A phenylalanine set between two glutamates marks one loop of the target, the DUF3786 domain-containing protein from Paeniclostridium sordellii. The site also includes a tryptophan on a strand and a methionine in another loop. A 71-residue minibinder meets this surface with its first and third helices.

Target sequence: IRFLINGIYKNQTNIYLSYKETAGGYVYYSNFKSRTIKPFINRYKDNCDLLKKHMEKIKAEKLDMGDISYKVSFLNEVYVVFILWYGDEEFEAEGNILFDSNINSYFNAEDLAVIPDIILNNLK

Starting binder sequence: MSPEERREAEAQKRELRRLLRLFQEAHEAGSPEAARYAAEFRRLHADYVRRLGPDASKAVRDLALRLRGMQ

Structure prediction before any mutation:
Amino acid sequence: IRFLINGIYKNQTNIYLSYKETAGGYVYYSNFKSRTIKPFINRYKDNCDLLKKHMEKIKAEKLDMGDISYKVSFLNEVYVVFILWYGDEEFEAEGNILFDSNINSYFNAEDLAVIPDIILNNLK
Amino acid sequence: MSPEERREAEAQKRELRRLLRLFQEAHEAGSPEAARYAAEFRRLHADYVRRLGPDASKAVRDLALRLRGMQ
Repeated sequence: IRFLINGIYKNQTNIYLSYKETAGGYVYYSNFKSRTIKPFINRYKDNCDLLKKHMEKIKAEKLDMGDISYKVSFLNEVYVVFILWYGDEEFEAEGNILFDSNINSYFNAEDLAVIPDIILNNLK
Repeated sequence: MSPEERREAEAQKRELRRLLRLFQEAHEAGSPEAARYAAEFRRLHADYVRRLGPDASKAVRDLALRLRGMQ
């Protein structure tokens, strides 16, 4: 069973899915946005240095997506990407939260929605 | 790449950005025009990628990713 974890422990693909693209995710996407994506944008859109500080503290991997982005490992099973675009004259600030396509089959859509919420609540 | 080809690529990037802004405005307003702007964006983006490749511009990749997140 412990080695089964390593057998389930799939390599990261670095191919990312939106929550809506995950199995069952389209049903809960509105709730996912309101509980995770919107709070993430609101917290960091005017304070990118804070986002950097918080993500470095948990040793998140910096990515080259959007204006600033980080990948966070959750229990070495789910990899969550946080992406922020700063606002400018043309666009309001925006953000997204994505999952590596190696999604652990033990996490259904509701559980997947909880993971970024947990991560965000631990960023302090 | 020739100067003219570079100018065309920059013009396409600018148009993709314009379409994304129009989509965002229409989408927030609940307008059916949002679907048209998204379709036009995808068409132009596909043409850009076909001509120059999917990784030719970080800016173009990011615009496409941003549209995907808004929908």

All structures and binding effects described here are computed, and none has been measured. In the starting model, binder helix 1 lies against the target's Glu90 and Phe91, while helix 3 crosses its Met65 and Trp85. Each design makes one edit to the reference, the best binder so far, and is judged against it.

The first design, E28R, reverses the charge of a helix 1 glutamate that has no lasting contact with the target. Predicted affinity improves. Arg28 rests against target Glu92 and forms a salt bridge with it, so a positive charge probably suits this acidic loop. Binder Gln24 also gains packing against target Phe91 and hydrogen bonds to the loop backbone, although binder Arg17 leaves Phe91 and binder Gly69 loses its backbone hydrogen bond to target Tyr29. This design becomes the reference.

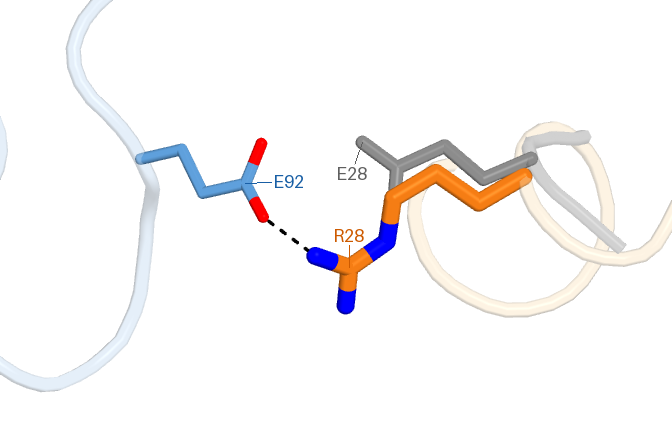
E28R beside target Glu92, with the old side chain in gray, the new one in orange and the target in blue. These views use one predicted model apiece and draw its polar contacts as dashes; the discussion ignores those that don't recur across predictions.

L65I alters a helix 3 leucine that lies against target Met65 and Trp85. The edit is expected to leave the binder holding the target less tightly, and the complex cannot be placed with confidence. Isoleucine is similarly hydrophobic but branches nearer the backbone, which suggests that shape matters here.

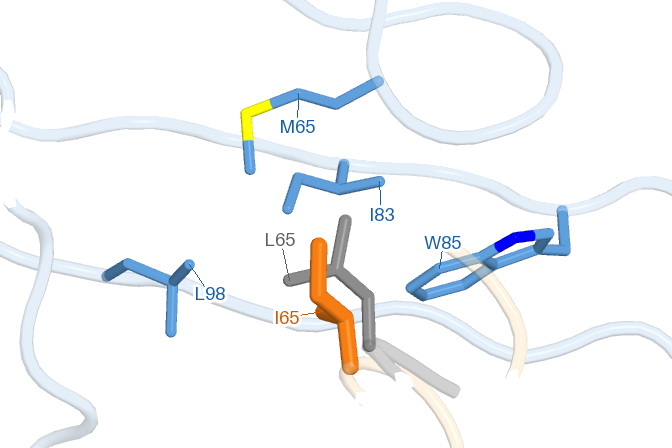
L65I among target Met65, Ile83, Trp85 and Leu98.

A59S adds a hydroxyl to a helix 3 alanine with no persistent partner on the target. In the prediction, this binder engages the target about as tightly as the reference does. Serine finds no partner either, which probably explains the indifference, and the reference keeps Ala59.

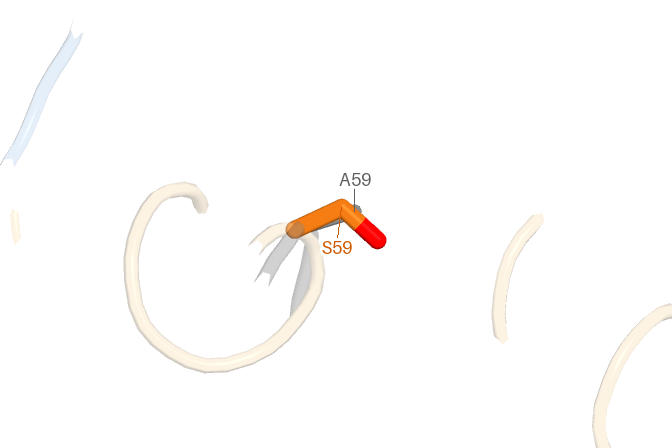
A59S, with no target residue near enough to be drawn.

Q71G removes the side chain of the binder's C-terminal glutamine, which only grazes target Lys20 and Tyr29. Relative to the reference, the edit makes a poorer predicted binder. Glycine brushes the same residues, while binder Gln24 loses its hydrogen bond to the backbone of target Glu90. The local contacts do not explain the decline, and Gln71 stays.

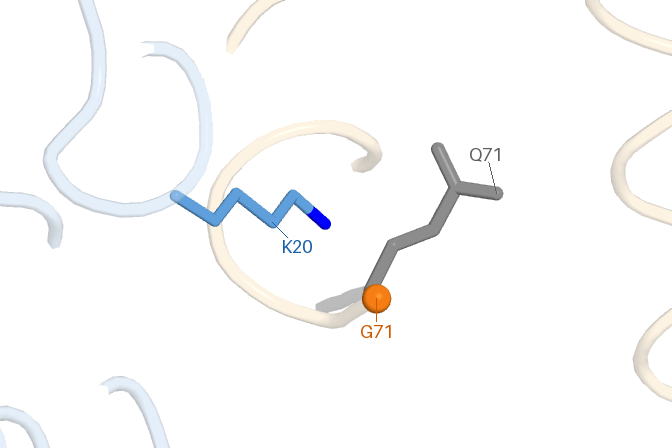
Q71G near target Lys20.

L65F puts an aromatic ring in place of the leucine that meets target Met65 and Trp85. Carrying it, the binder is greatly impaired in modelled binding. No reliable arrangement of the complex emerges, but a broad, flat ring may fit this patch less well than the branched tip of leucine.

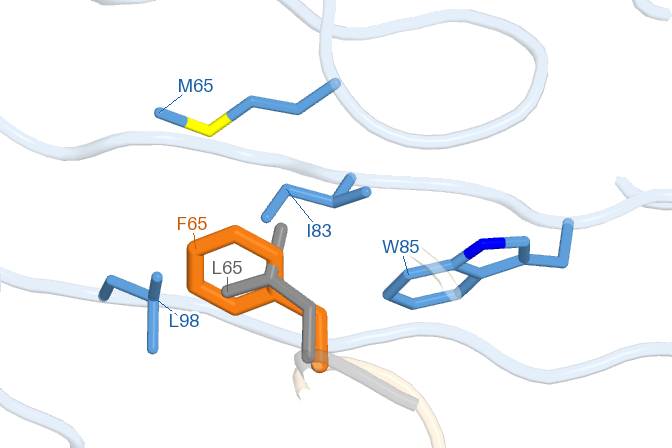
L65F with target Met65, Ile83, Trp85 and Leu98.

D62L replaces the helix 3 aspartate that hydrogen bonds to the backbone of target Gly66. Computed affinity is severely compromised, and the binder's position becomes uncertain. Leucine has roughly the outline of aspartate but no side-chain oxygen, so it probably leaves a polar backbone group of the target without a partner.

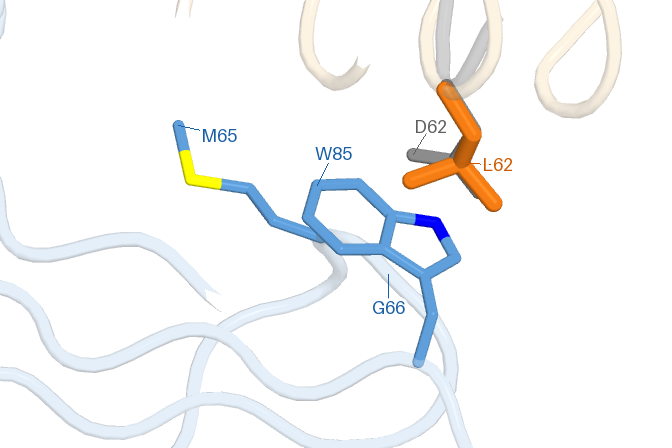
D62L laid onto the earlier design's pose, with target Met65, Gly66 and Trp85.

R17F changes a helix 1 arginine that, in the reference, forms a salt bridge with target Glu90. The edit is predicted to loosen the binder's hold, and it yields no trustworthy complex. Although target Phe91 is nearby, any aromatic packing apparently fails to make up for the lost charge.

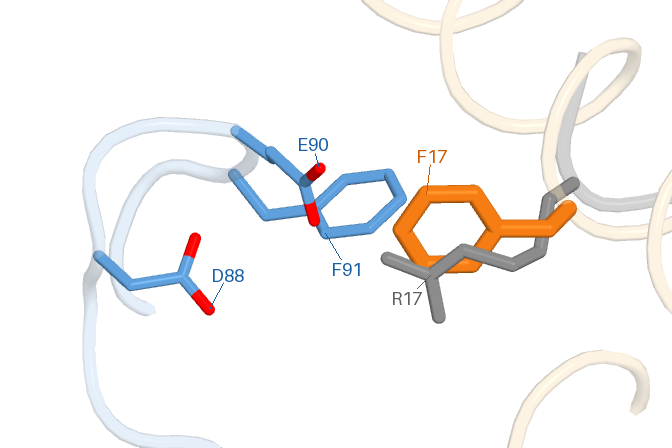
R17F near target Asp88, Glu90 and Phe91.

R66A shortens a helix 3 arginine that lies against target Trp85 and Phe91 and hydrogen bonds to the backbone of Glu92. The binder bearing it is expected to engage the target far less tightly than the reference does. Its placement is unresolved, but a methyl group can neither span both rings nor donate a hydrogen bond, and the loss of these roles is the likely cause.

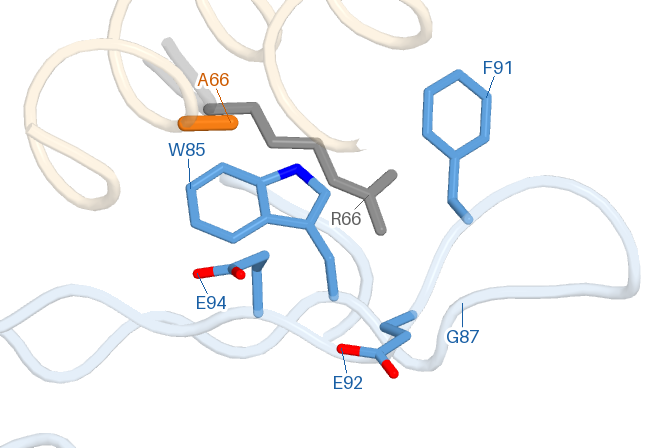
R66A with target Trp85, Gly87, Phe91, Glu92 and Glu94.

L20F enlarges the helix 1 leucine that touches target Phe91. Compared with the reference, the result is a much poorer binder in the computation, with no dependable bound geometry. The space beside Phe91 may suit leucine's shape too closely to admit a second ring.

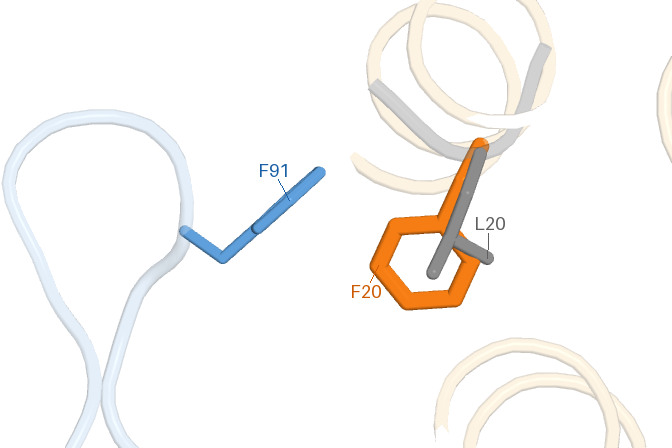
L20F beside target Phe91.

R61M exchanges a helix 3 arginine that pairs with target Asp64 through both a salt bridge and a hydrogen bond to its backbone. With this edit, the binder is impaired in predicted binding, and its docking is uncertain. Methionine retains a long, flexible chain, so the missing charge and hydrogen bond donors probably account for the difference.

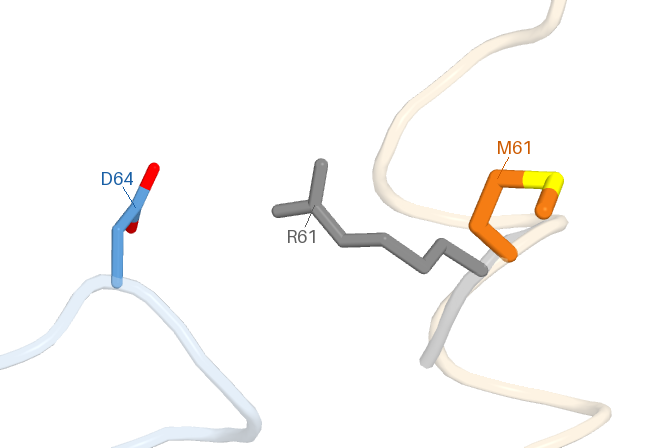
R61M beside target Asp64.

R21Q neutralizes a helix 1 arginine that rests on target Glu90 and Phe91 and forms a salt bridge with the former. Modelled affinity is compromised. Glutamine still meets Phe91 but no longer contacts Glu90, which again suggests that this acidic loop rewards positive charge on helix 1.

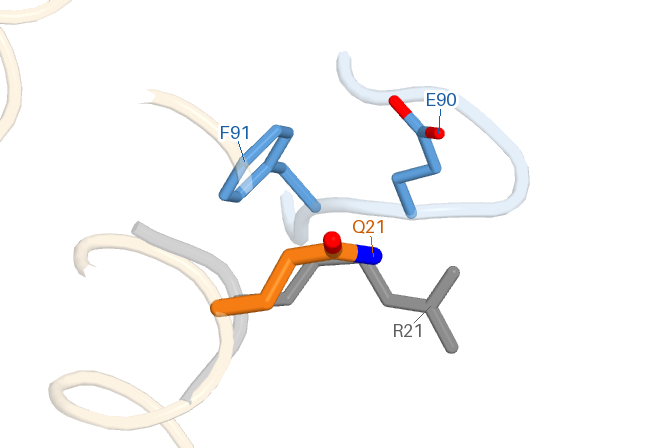
R21Q with target Glu90 and Phe91.

L65Y substitutes tyrosine for the leucine facing target Met65 and Trp85. The prediction has the binder gripping the target less tightly. Tyrosine keeps both contacts and reaches target Leu98, while binder Arg17 gains a salt bridge with target Asp88. These additions do not explain the decline, though the ring may simply fit less comfortably than leucine. Why tyrosine fares less badly than phenylalanine is unclear.

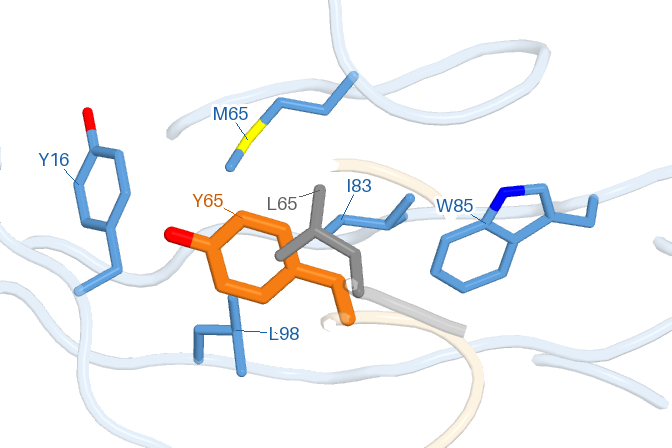
L65Y among target Tyr16, Met65, Ile83, Trp85 and Leu98.

G69P replaces a glycine near the end of helix 3 that lightly brushes target Tyr29, Glu94 and Asn96. Relative to the reference, it makes a far poorer predicted binder, for which no convincing complex is found. Proline lacks the backbone hydrogen used in helical bonding, and its ring may distort the helix where it approaches the target.

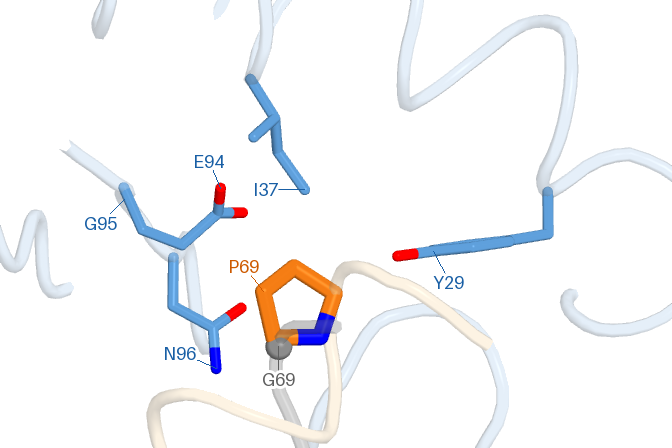
G69P with target Tyr29, Ile37, Glu94, Gly95 and Asn96.

L65K introduces a charge where the binder's leucine sits against target Met65 and Trp85. Carrying lysine, the binder is severely impaired in computed binding and cannot be positioned reliably. The probable cost is that of drawing a charged amine out of water onto a hydrophobic patch. The reference still carries E28R alone.

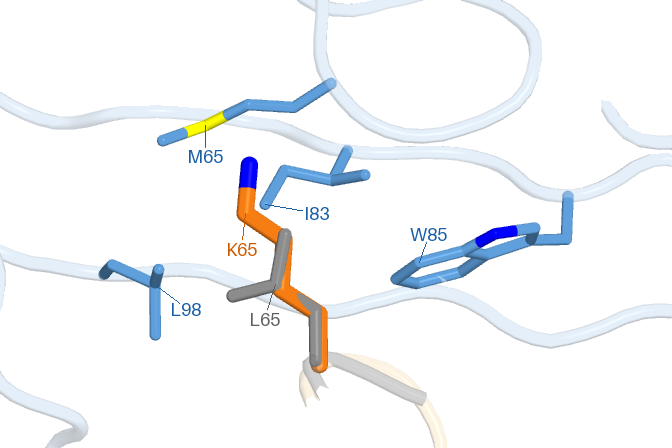
L65K laid onto the earlier design's pose, with target Met65, Ile83, Trp85 and Leu98.

R68H changes a helix 3 arginine that forms a salt bridge with target Glu21 and a hydrogen bond to the backbone of target Tyr16. Predicted affinity is greatly improved. Histidine gives up those interactions to sit against target Ser18 and hydrogen bond with it. Elsewhere, binder Arg17 returns to target Phe91, and binder Lys58 loses its bond to the backbone of target Gly66. A compact polar ring may fit here better than a long, flexible arginine, even at the price of a salt bridge. E28R/R68H becomes the reference.

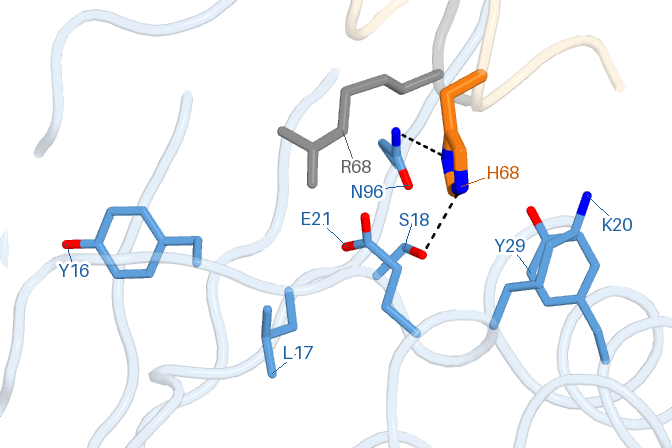
R68H among target Tyr16, Leu17, Ser18, Lys20, Glu21, Tyr29 and Asn96.

Q24R alters the helix 1 glutamine that touches target Phe91 and hydrogen bonds to the backbones of Glu90 and Glu92. The edit is expected to leave the binder attached far less tightly, and its bound position is in doubt. Although the loop is acidic, this position seems to need a short amide, which can both donate and accept hydrogen bonds, more than a positive charge.

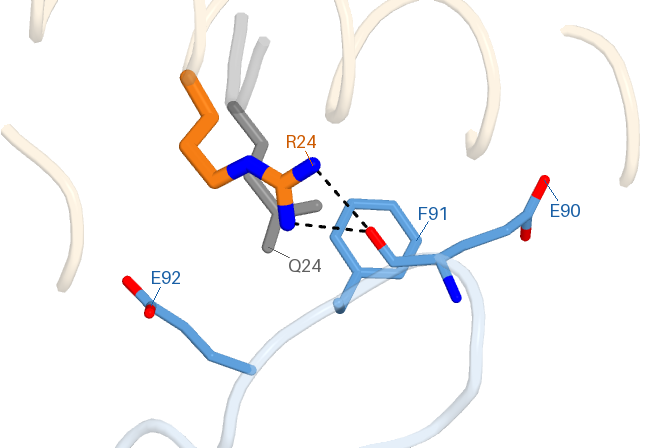
Q24R with target Glu90, Phe91 and Glu92.

D62Q places a longer, neutral amide where the binder's aspartate bonds to the backbone of target Gly66. As modelled, this binder engages the target much less tightly than the reference does, and no secure pose results. Since glutamine and leucine both fare badly, the position probably depends on aspartate's short reach, its charge, or both.

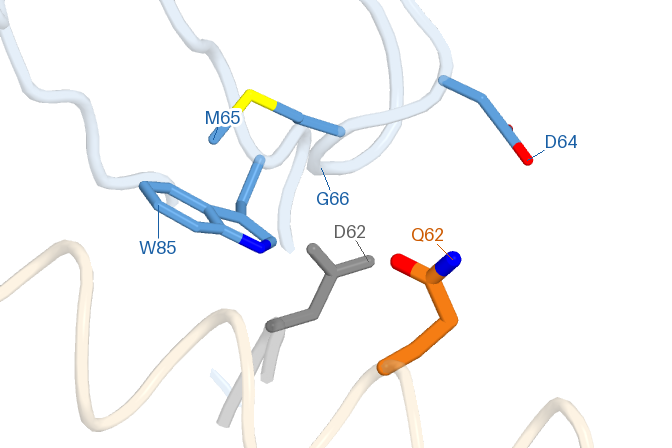
D62Q near target Asp64, Met65, Gly66 and Trp85.

G69A adds a methyl group to the helix 3 glycine, which in the present reference only skims target Lys33, Glu94, Gly95 and Asn96. The edit makes a better predicted binder than the reference. Alanine settles against Glu94 and Asn96, and binder Lys58 regains its bond to target Gly66. In exchange, binder Arg66 no longer lies against target Glu94, and the backbones of binder Leu65 and Gln71 lose hydrogen bonds to target Asn96 and Lys33, respectively. The methyl probably fills a small gap while, unlike proline, supporting the helix. The edit is carried into the reference.

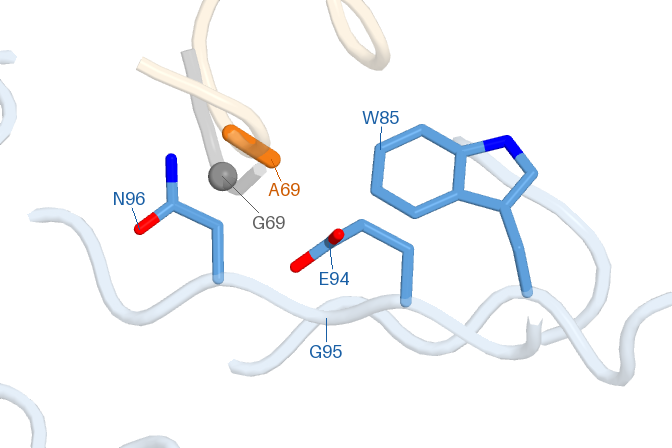
G69A with target Trp85, Glu94, Gly95 and Asn96.

L20D puts a carboxylate in place of the helix 1 leucine adjoining target Phe91. With it, the binder is strongly impaired in predicted binding, and the complex is poorly defined. Aspartate removes a hydrophobic contact and brings negative charge toward an acidic loop, either of which could be responsible. Leu20 is retained.

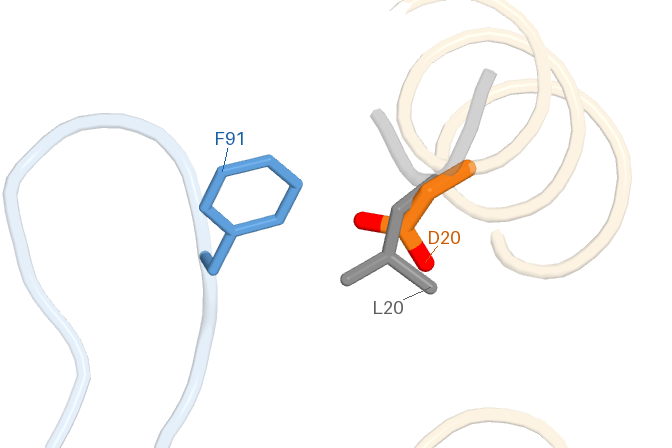
L20D beside target Phe91.

The best design overall is E28R/R68H/G69A. It is predicted to bind far better than the starting binder, and its interface is modelled with confidence.

Final binder sequence: MSPEERREAEAQKRELRRLLRLFQEAHRAGSPEAARYAAEFRRLHADYVRRLGPDASKAVRDLALRLHAMQ

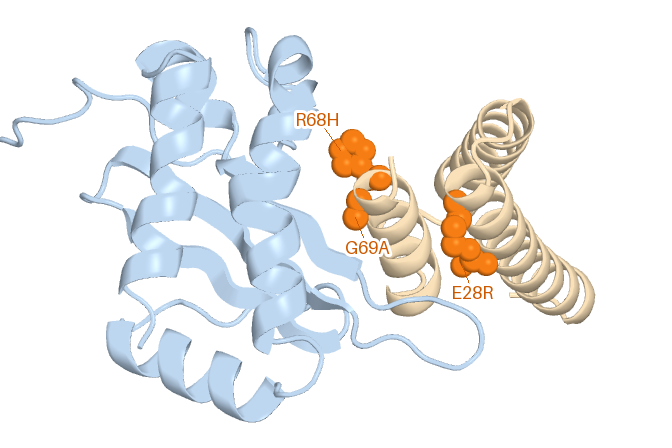
The whole final complex, with the target in pale blue, the binder in pale orange and the side chains changed by E28R/R68H/G69A as orange spheres.

On binder helix 1, the predictions favor side chains that surround target Phe91 and complement its acidic neighbours. Leucine at position 20 supplies aliphatic packing, and glutamine at 24 bonds to the loop backbone. Arginine is preferred at 17, 21 and 28: in the final model, Arg17 and Arg21 lie against Phe91, while Arg17 and Arg28 form salt bridges with target Glu90 and Glu92, respectively.

On helix 3, they favor arginine at 61 for target Asp64, aspartate at 62 for the target's Gly66 backbone, leucine at 65 for its Met65 and Trp85, and arginine at 66 to span its Trp85 and Phe91. Compact residues suit the end of this helix, where His68 hydrogen bonds to target Ser18 and Glu21 in the final model and Ala69 meets target Glu94 and Asn96. Binder Lys58 and Met70 also make contact, but their preferences are untested.

The predictions argue against aromatic or charged replacements for the binder's Leu20 and Leu65, isoleucine at 65, arginine at 24, leucine or glutamine at 62, proline at 69 and glycine at 71. They also discourage neutralizing the arginines at 17, 21, 61 and 66. Positive charge appears to help at several positions facing acidic residues, but at the hydrophobic patch and along the target's backbone, the predicted preference is for a closely matched side-chain shape.